# Design review: a two-helix minibinder against a DUF4168 domain protein

The target was a DUF4168 domain-containing protein from Cytophagales, and the binder a 70-residue minibinder.

Target sequence: MNYSKVGDVLGKKFIYSLCFLLFMAGATMAQTTQPQQQQEPMQQEQPVRDDFSDAELEKFADVYVQVVEIQQQSEGEMLKAIEDENLDINRFNEILQAQQQQQSAADINATAEEMASFNNAAQKIMGVQKETETEMQQVIEQDLGVETYQQIIIAYQQSPDVQQKVNELLQNRVD

Starting binder: SDELERLAIILSNSKRAIEFIKKAIPRLKALIEKYKKKGDKDAVMYLSLLFARYIIEVNLEEEEEEEEEE

Backbone model:
Amino acid sequence: MNYSKVGDVLGKKFIYSLCFLLFMAGATMAQTTQPQQQQEPMQQEQPVRDDFSDAELEKFADVYVQVVEIQQQSEGEMLKAIEDENLDINRFNEILQAQQQQQSAADINATAEEMASFNNAAQKIMGVQKETETEMQQVIEQDLGVETYQQIIIAYQQSPDVQQKVNELLQNRVD
Amino acid sequence: SDELERLAIILSNSKRAIEFIKKAIPRLKALIEKYKKKGDKDAVMYLSLLFARYIIEVNLEEEEEEEEEE
């Protein structure tokens, strides 16, 4: 049984991409503006469902695999955008954190060239994010819907029965 | 440089990578709530899908560790 070999390949790609996406999601989403505000009343938490049909859980597993593949491709494109600017990933994240903390380029010894490279990469990364949102939305809305997807994740954390069923479905799709 | 080396060490050890992901989950949850209050449905969708991935990856890894320890 070669689970360790398969897990090593998938795990390494996931780990590298998760670190990158966490930093980028925080910075990029902070620039969203909303001139119109259609506030709903404070959204009540949904009751925890645990009565999902086998068909719903099968669709969840199919959607999950497709979404992860889309996320992995997107993460590769974002990394390439930084590498194309000849900017080190750690340096990109330092500049990003400085922008979030309203520090100047001088505070982190960033050159004008580094700042130009950062801005070019960030613009490309925001474009990749918008495309990724569209692709993931299409996959989820075709079969399941975002709310049901989220409800299954909540149940996954709290219901051993849902957790076991989903784990089996995902393991069958990896094999 | 030092941060890149730390990331490379994390990526070479799946157990340490899962611990990093576990620390990221609460921040991801806080970001989801932030963008819900702003009414940014696209950001909420994007972050919720990433949250789902992290939760399942952690659980699958922890299940494998429990089986191997026996």
């Amino acid at each position: 049984m070669n689970y360790s070999k398969v897990g090593d390949v998938l795990g390494k790609k996931f780990i590298y991409s998760l670190c990158f996406l966490l930093f980028m999601a925080g910075a990029t989403m902070a620039q969203t503006t909303q001139p119109q505000q259609q506030q709903e009343p404070m959204q009540q938490e949904q009751p925890v469902r645990d009565d999902f049909s086998d068909a719903e859980l099968e669709k969840f597993a199919d959607v999950y695999v497709q979404v992860v593949e889309i996320q992995q491709q997107s993460e590769g494109e974002m990394l390439k955008a930084i590498e194309d600017e000849n900017l080190d990933i750690n340096r990109f994240n330092e500049i990003l954190q400085a922008q979030q903390q309203q520090q100047s380029a001088a505070d982190i010894n960033a050159t004008a060239e580094e700042m130009a490279s950062f801005n070019n990469a960030a613009q490309k990364i925001m474009g990749v994010q918008k495309e990724t949102e569209t692709e993931m939305q299409q996959v989820i809305e075709q079969d399941l819907g975002v709310e049901t997807y989220q409800q299954i994740i909540i149940a996954y954390q709290q219901s051993p029965d849902v957790q076991q069923k989903v784990n089996e479905l995902l393991q069958n799709r990896v094999d | 440089s030092d941060e890149l080396e730390r990331l490379a060490i994390i990526l070479s050890n799946s157990k340490r990578a899962i611990e990093f992901i576990k620390k990221a989950i609460p921040r991801l949850k806080a970001l989801i709530e932030k963008y819900k209050k702003k009414g940014d449905k696209d950001a909420v969708m994007y972050l919720s899908l990433l949250f789902a991935r992290y939760i399942i990856e952690v659980n699958l890894e922890e299940e494998e560790e429990e089986e191997e320890e026996e």

Every structure and every effect below was computed, and none has been confirmed by experiment.

The site was a mostly helical surface of the target. Greasy and aromatic residues (Phe60, Tyr64, Ile140, Tyr149, Ile153, Tyr156) lay beside polar and acidic ones (Gln71, Glu75, Glu133, Gln137, Asn167). The binder met it mainly with its second helix. There, Leu49, Ala52 and Ile56 covered the greasy patch, Arg53 paired with the target's Glu75, and Asn59 hydrogen-bonded to Tyr156, Gln163 and Asn167. The first helix contributed little beyond Tyr35, which met the target's Met29.

## 1. S1I + F20W + D40E

Three changes were made to the starting binder: S1I + F20W + D40E. The predicted outcome for binding was a decline. Ser1 and Phe20 had no lasting contact with the target, and Asp40 only brushed Thr32. In the shifted pose, Trp20 lightly touched the target's Phe20 and Met24, while Ile1 and Glu40 touched nothing. The larger aromatic ring therefore gained little, and the contacts did not explain the loss. The starting binder remained the template.

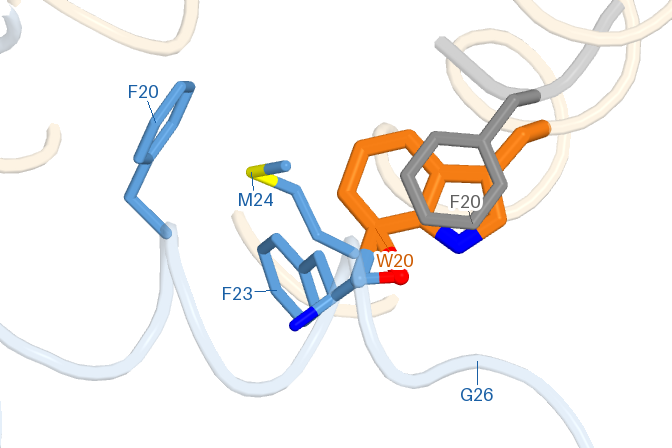
Close-up of F20W, with the old side chain in gray, the new one in orange and the target's Phe20, Phe23, Met24 and Gly26 in blue. Throughout, dashed lines are the polar contacts of just the one model drawn; a bond that most other predictions lack is treated as absent in the text.

## 2. L4I + I55G

Predicted change in binding for L4I + I55G: a large decrease. Leu4, on the first helix, had been clear of the target. Ile55, on the second, had rested against the target's Tyr156 and Gln157. The model could not place this variant with confidence, so its new contacts could not be read. Glycine has no side chain to fill the space isoleucine had occupied, which probably hurt, though L4I was not tested separately. The template was unchanged.

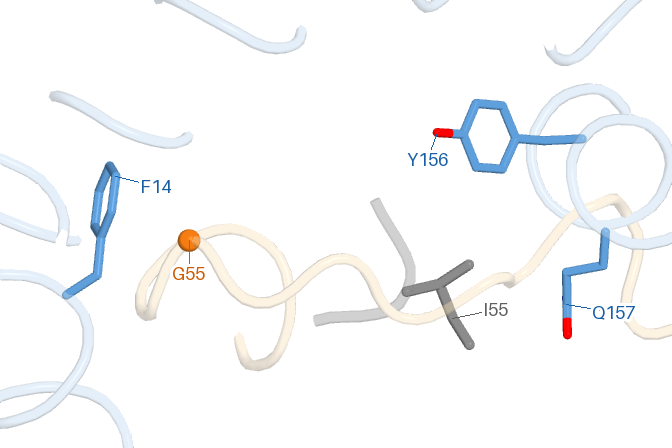
Close-up of I55G, modelled onto the earlier design's pose, with the target's Phe14, Tyr156 and Gln157.

## 3. L11R + I21Y + M45L

In this model, L11R + I21Y + M45L appeared to leave the binder better at binding the target. Positions 11 and 21, both on the first helix, were free of the target before and after. Met45 had touched the target's Glu133, Gln137 and Val146; Leu45 kept only Gln137. As the pose shifted, the binder's Leu60 gained Leu170, but Ile55 lost Gln157 and Ile56 lost Leu170. This mixed exchange did not account for the gain, nor show which change supplied it. All three were carried forward in the new template.

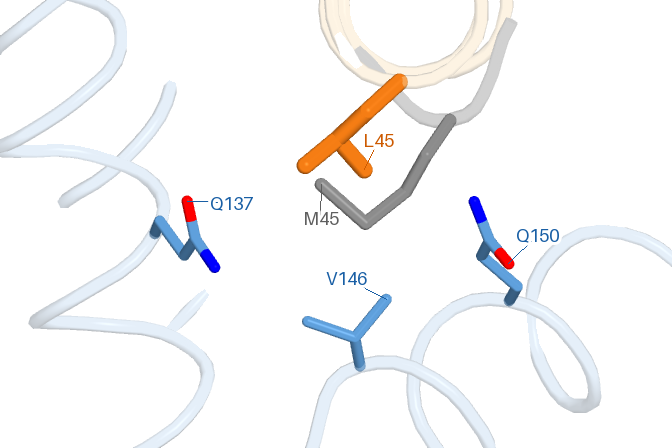
Close-up of M45L, with the target's Gln137, Val146 and Gln150.

## 4. A24V + L47Y + I56L + L60H

When A24V + L47Y + I56L + L60H were introduced, the predicted complex with the target was much weaker. Ala24 and Leu47 had made no lasting contact. Ile56 had sat against the target's Phe60, Tyr64 and Tyr156, and Leu60 against Asn167, Leu170 and Gln171. No trustworthy pose emerged for the variant. Histidine is more polar than leucine and may have suited the neighborhood of Leu170 less well, but the four changes could not be separated. The template stayed in place.

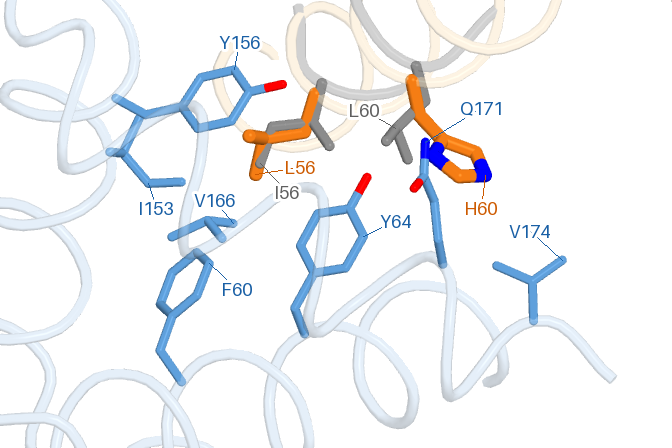
Close-up of I56L and L60H, modelled onto the earlier design's pose, with the target's Phe60, Tyr64, Ile153, Tyr156, Val166, Gln171 and Val174.

## 5. L4I + A8L + L49I

The next variant combined L4I + A8L + L49I, and its predicted outcome for binding was a decline. Positions 4 and 8 faced no target residue in either version. Leu49 had packed against the target's Met136, Ile140 and Tyr149, while its backbone hydrogen-bonded to Gln71. Ile49 kept Met136 and Ile140 but lost Tyr149 and the backbone bond. The differently branched side chain may have fitted this patch less well. The template was retained.

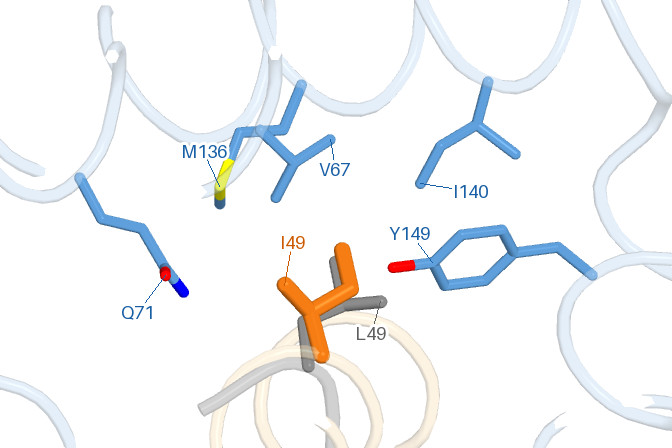
Close-up of L49I, with the target's Val67, Gln71, Met136, Ile140 and Tyr149.

## 6. S48D + L50Y + Y54F + E57M

Predicted change in binding for S48D + L50Y + Y54F + E57M: a large decrease. All four positions lay on the second helix, at the margins of the contact. Ser48 grazed the target's Gln150, Leu50 grazed Gln71, Tyr54 grazed Phe20, and Glu57 grazed Tyr64 and Val68. The variant had no reliable pose, so neither the cause nor the responsible change could be identified. The template was kept.

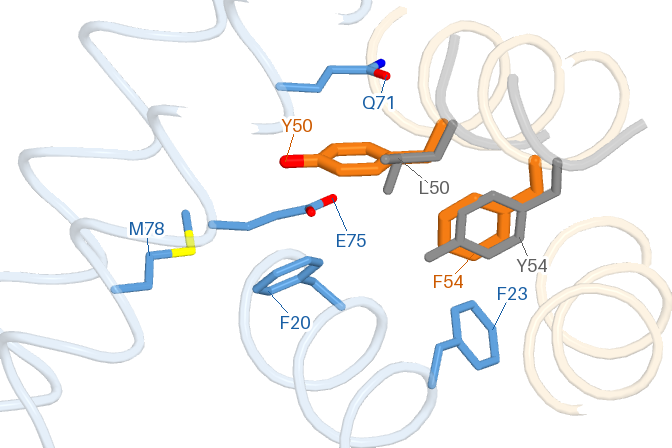
Close-up of L50Y and Y54F, modelled onto the earlier design's pose, with the target's Phe20, Phe23, Gln71, Glu75 and Met78.

## 7. R11F + F20Y + A30E + F51W

In this model, R11F + F20Y + A30E + F51W appeared to leave the binder worse at binding the target. Positions 11 and 30 stayed out of contact. The binder's Phe20 had packed on the target's Phe23; Tyr20 instead packed on Met24 and hydrogen-bonded to the backbone of Leu21. Trp51 kept Phe51's contact with Gln157 and added Ile153. Ile55 and Ile56 also gained contacts, with Gln157 and Leu170. More contacts did not mean a better prediction here, and they left the decline unexplained. The template did not change.

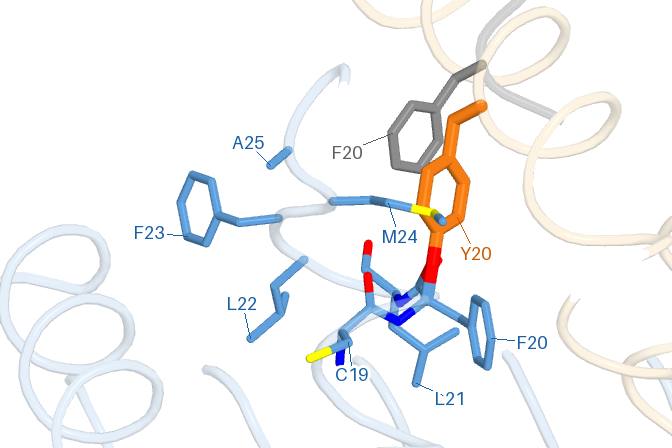
Close-up of F20Y, with the target's Cys19, Phe20, Leu21, Leu22, Phe23, Met24 and Ala25.

## 8. A30S + R53W

With A30S + R53W introduced, the predicted complex with the target was much weaker. Ala30 had made no lasting contact. Arg53 had lain against the target's Val68 and formed a salt bridge with Glu75. The model gave no dependable pose for the variant. Tryptophan carries no positive charge and could not have replaced that salt bridge, a likely contributor to the loss. The template was left as it was.

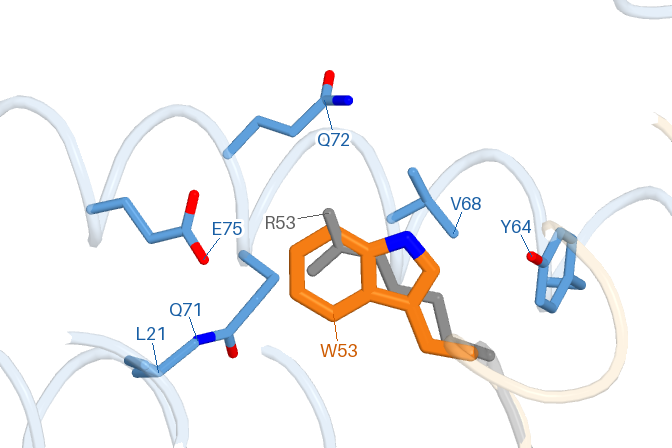
Close-up of R53W, with the target's Leu21, Tyr64, Val68, Gln71, Gln72 and Glu75.

## 9. L7I + I9H + K37L + F51M

Four changes were made to the binder: L7I + I9H + K37L + F51M. The predicted outcome for binding was an improvement. Positions 7 and 9 remained away from the target. Leu37 made slight contact with the target's Gln39, where Lys37 had made none. Met51 gave up Phe51's packing on Gln157, but the neighboring Ile55 picked up that residue, and the binder's Phe20 gained Cys19. These small trades did not clearly explain the improvement. All four changes entered the new template, alongside the earlier three.

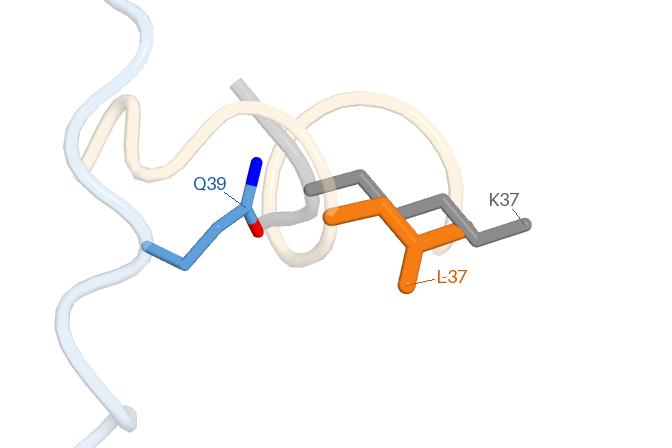
Close-up of K37L, with the target's Gln39.

## 10. L49I + N59D + L60I

Predicted change in binding for L49I + N59D + L60I: a decrease. Ile49 again lost the target's Tyr149 and the backbone hydrogen bond to Gln71. Asp59 reproduced all of Asn59's contacts: hydrogen bonds to Tyr156, Gln163 and Asn167, and packing on the first two. Ile60 held Leu170 but lost Asn167. Poorer fit of the branched side chains at 49 and 60 was a plausible cause, though not an isolated one. The template carried on unchanged.

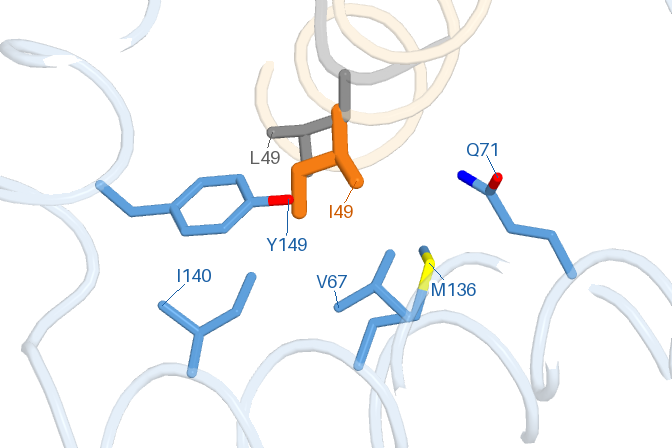
Close-up of L49I in this variant, with the target's Val67, Gln71, Met136, Ile140 and Tyr149.

## 11. L37I + K41E + L45D + Y54F

In this model, L37I + K41E + L45D + Y54F appeared to leave the binder much worse at binding the target. Ile37 lost the faint touch on Gln39, and positions 41 and 54 had no lasting contact in either version. Leu45 had packed on the target's Gln137; Asp45 instead sat near Glu133, another negative charge. Repulsion there probably contributed, but the whole pose also differed. The template was not replaced.

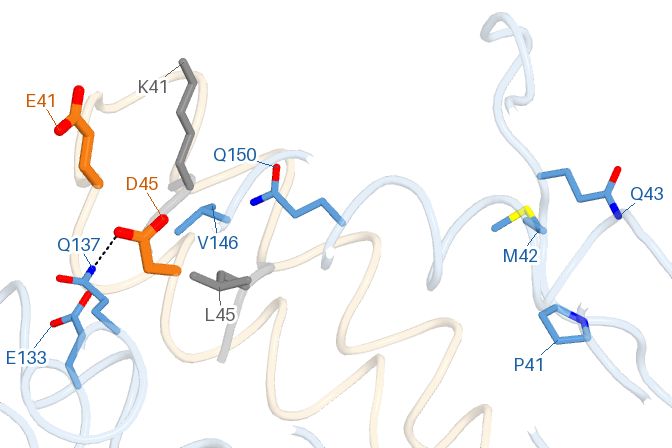
Close-up of L45D and K41E, with the target's Pro41, Met42, Gln43, Glu133, Gln137, Val146 and Gln150.

## 12. A24G + R27Q + L37M + L49F

When A24G + R27Q + L37M + L49F were introduced, the predicted complex with the target was much weaker. Gly24 brushed the target's Phe20, and Gln27 packed on it. Met37 touched Gln38 rather than Gln39. Phe49 kept Met136, Ile140 and Tyr149 but lost the backbone hydrogen bond to Gln71, and the binder's Phe20 lost Cys19. Phenylalanine's bulk may have disturbed the fit at 49, although the packing itself survived. The template stood.

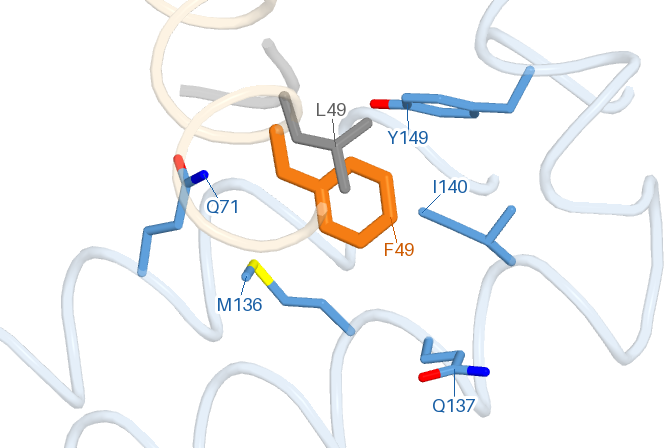
Close-up of L49F, with the target's Gln71, Met136, Gln137, Ile140 and Tyr149.

## 13. A24K + K36F

This variant carried A24K + K36F, and its predicted outcome for binding was a steep decline. Both positions were on the first helix, and neither had a lasting contact in the template. No confident placement was obtained, so the contacts offered no explanation. The template was kept.

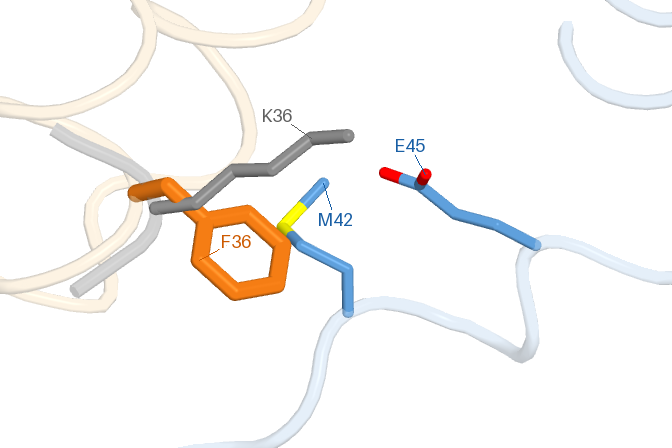
Close-up of K36F, modelled onto the earlier design's pose, with the target's Met42 and Glu45.

## 14. D42R + L50W + N59W

Predicted change in binding for D42R + L50W + N59W: a decrease. Arg42 replaced a like-charge clash with a salt bridge to the target's Glu133, and Trp50 packed on Met24, Gln71 and Glu75. Trp59 still packed on Tyr156 and Gln163 but lost Asn59's hydrogen bonds to Tyr156, Gln163 and Asn167. That polar loss may have outweighed the gains elsewhere. The template held.

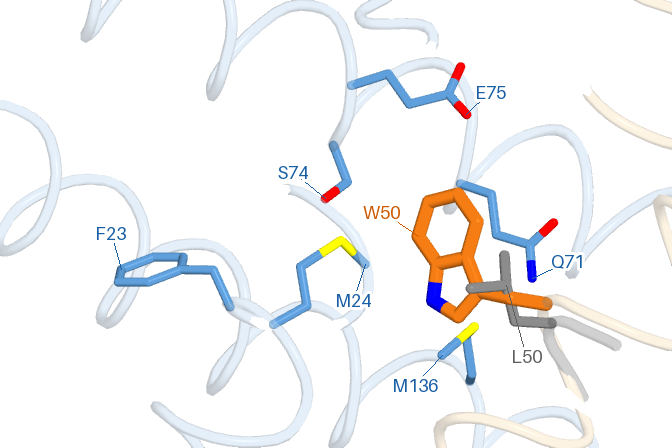
Close-up of L50W, with the target's Phe23, Met24, Gln71, Ser74, Glu75 and Met136.

## 15. K34P + A52G

In this model, K34P + A52G appeared to leave the binder better at binding the target. Position 34, on the first helix, had no lasting contact before or after. Ala52 had packed on the target's Ile153, which Gly52 only grazed. The pose was different overall, and the lost contact did not explain the gain. Both changes were carried forward.

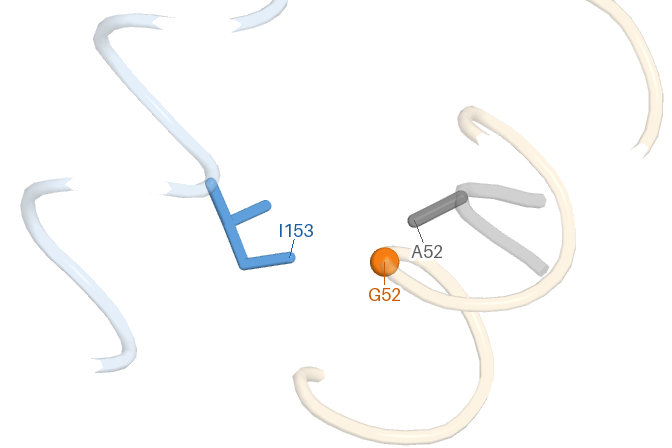
Close-up of A52G, with the target's Ile153.

## The final design

The best design combined the changes from variants 3, 9 and 15, and was predicted to bind far better than the starting binder.

Final binder: SDELERIAHIRSNSKRAIEFYKKAIPRLKALIEPYKLKGDKDAVLYLSLLMGRYIIEVNLEEEEEEEEEE

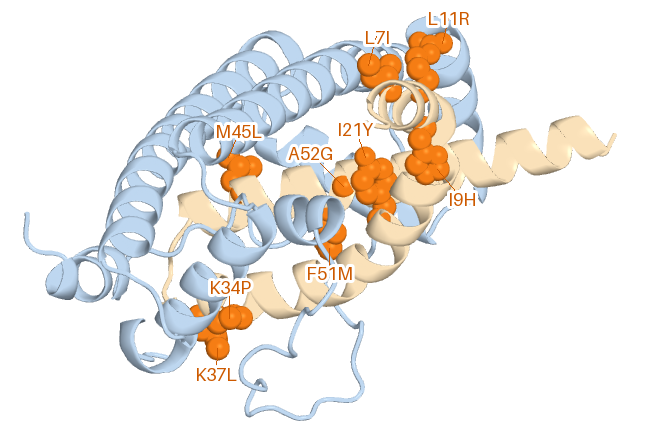
The whole final complex, with the target in pale blue, the binder in pale orange and the side chains that differ from the start as orange spheres.

## What this target wants from a binder

The predictions favored a second helix with a greasy face and a few well-placed polar groups. Leucine at 49 suited Met136, Ile140 and Tyr149; isoleucine twice and phenylalanine once appeared in weaker variants. Isoleucine at 55 and 56 and leucine at 60 covered the surface from Phe60 to Leu170, and variants altering them fared worse, always alongside other changes.

Arginine at 53 was worth keeping for Glu75, and asparagine at 59 for its hydrogen bonds. Aspartate preserved those bonds, so its weaker variant did not rule it out. At 45, leucine served better than aspartate, and further negative charge near Glu133 is best avoided. Arginine at 42 remains unresolved, since its salt bridge came with two other changes.

Bulk at 51 and 52 did not appear essential: methionine and glycine were both accepted in improved variants. On the first helix, tryptophan or tyrosine at 20 and every replacement tried at 24 accompanied losses, so the predictions favor leaving phenylalanine and alanine there. Extra contacts alone were a poor guide.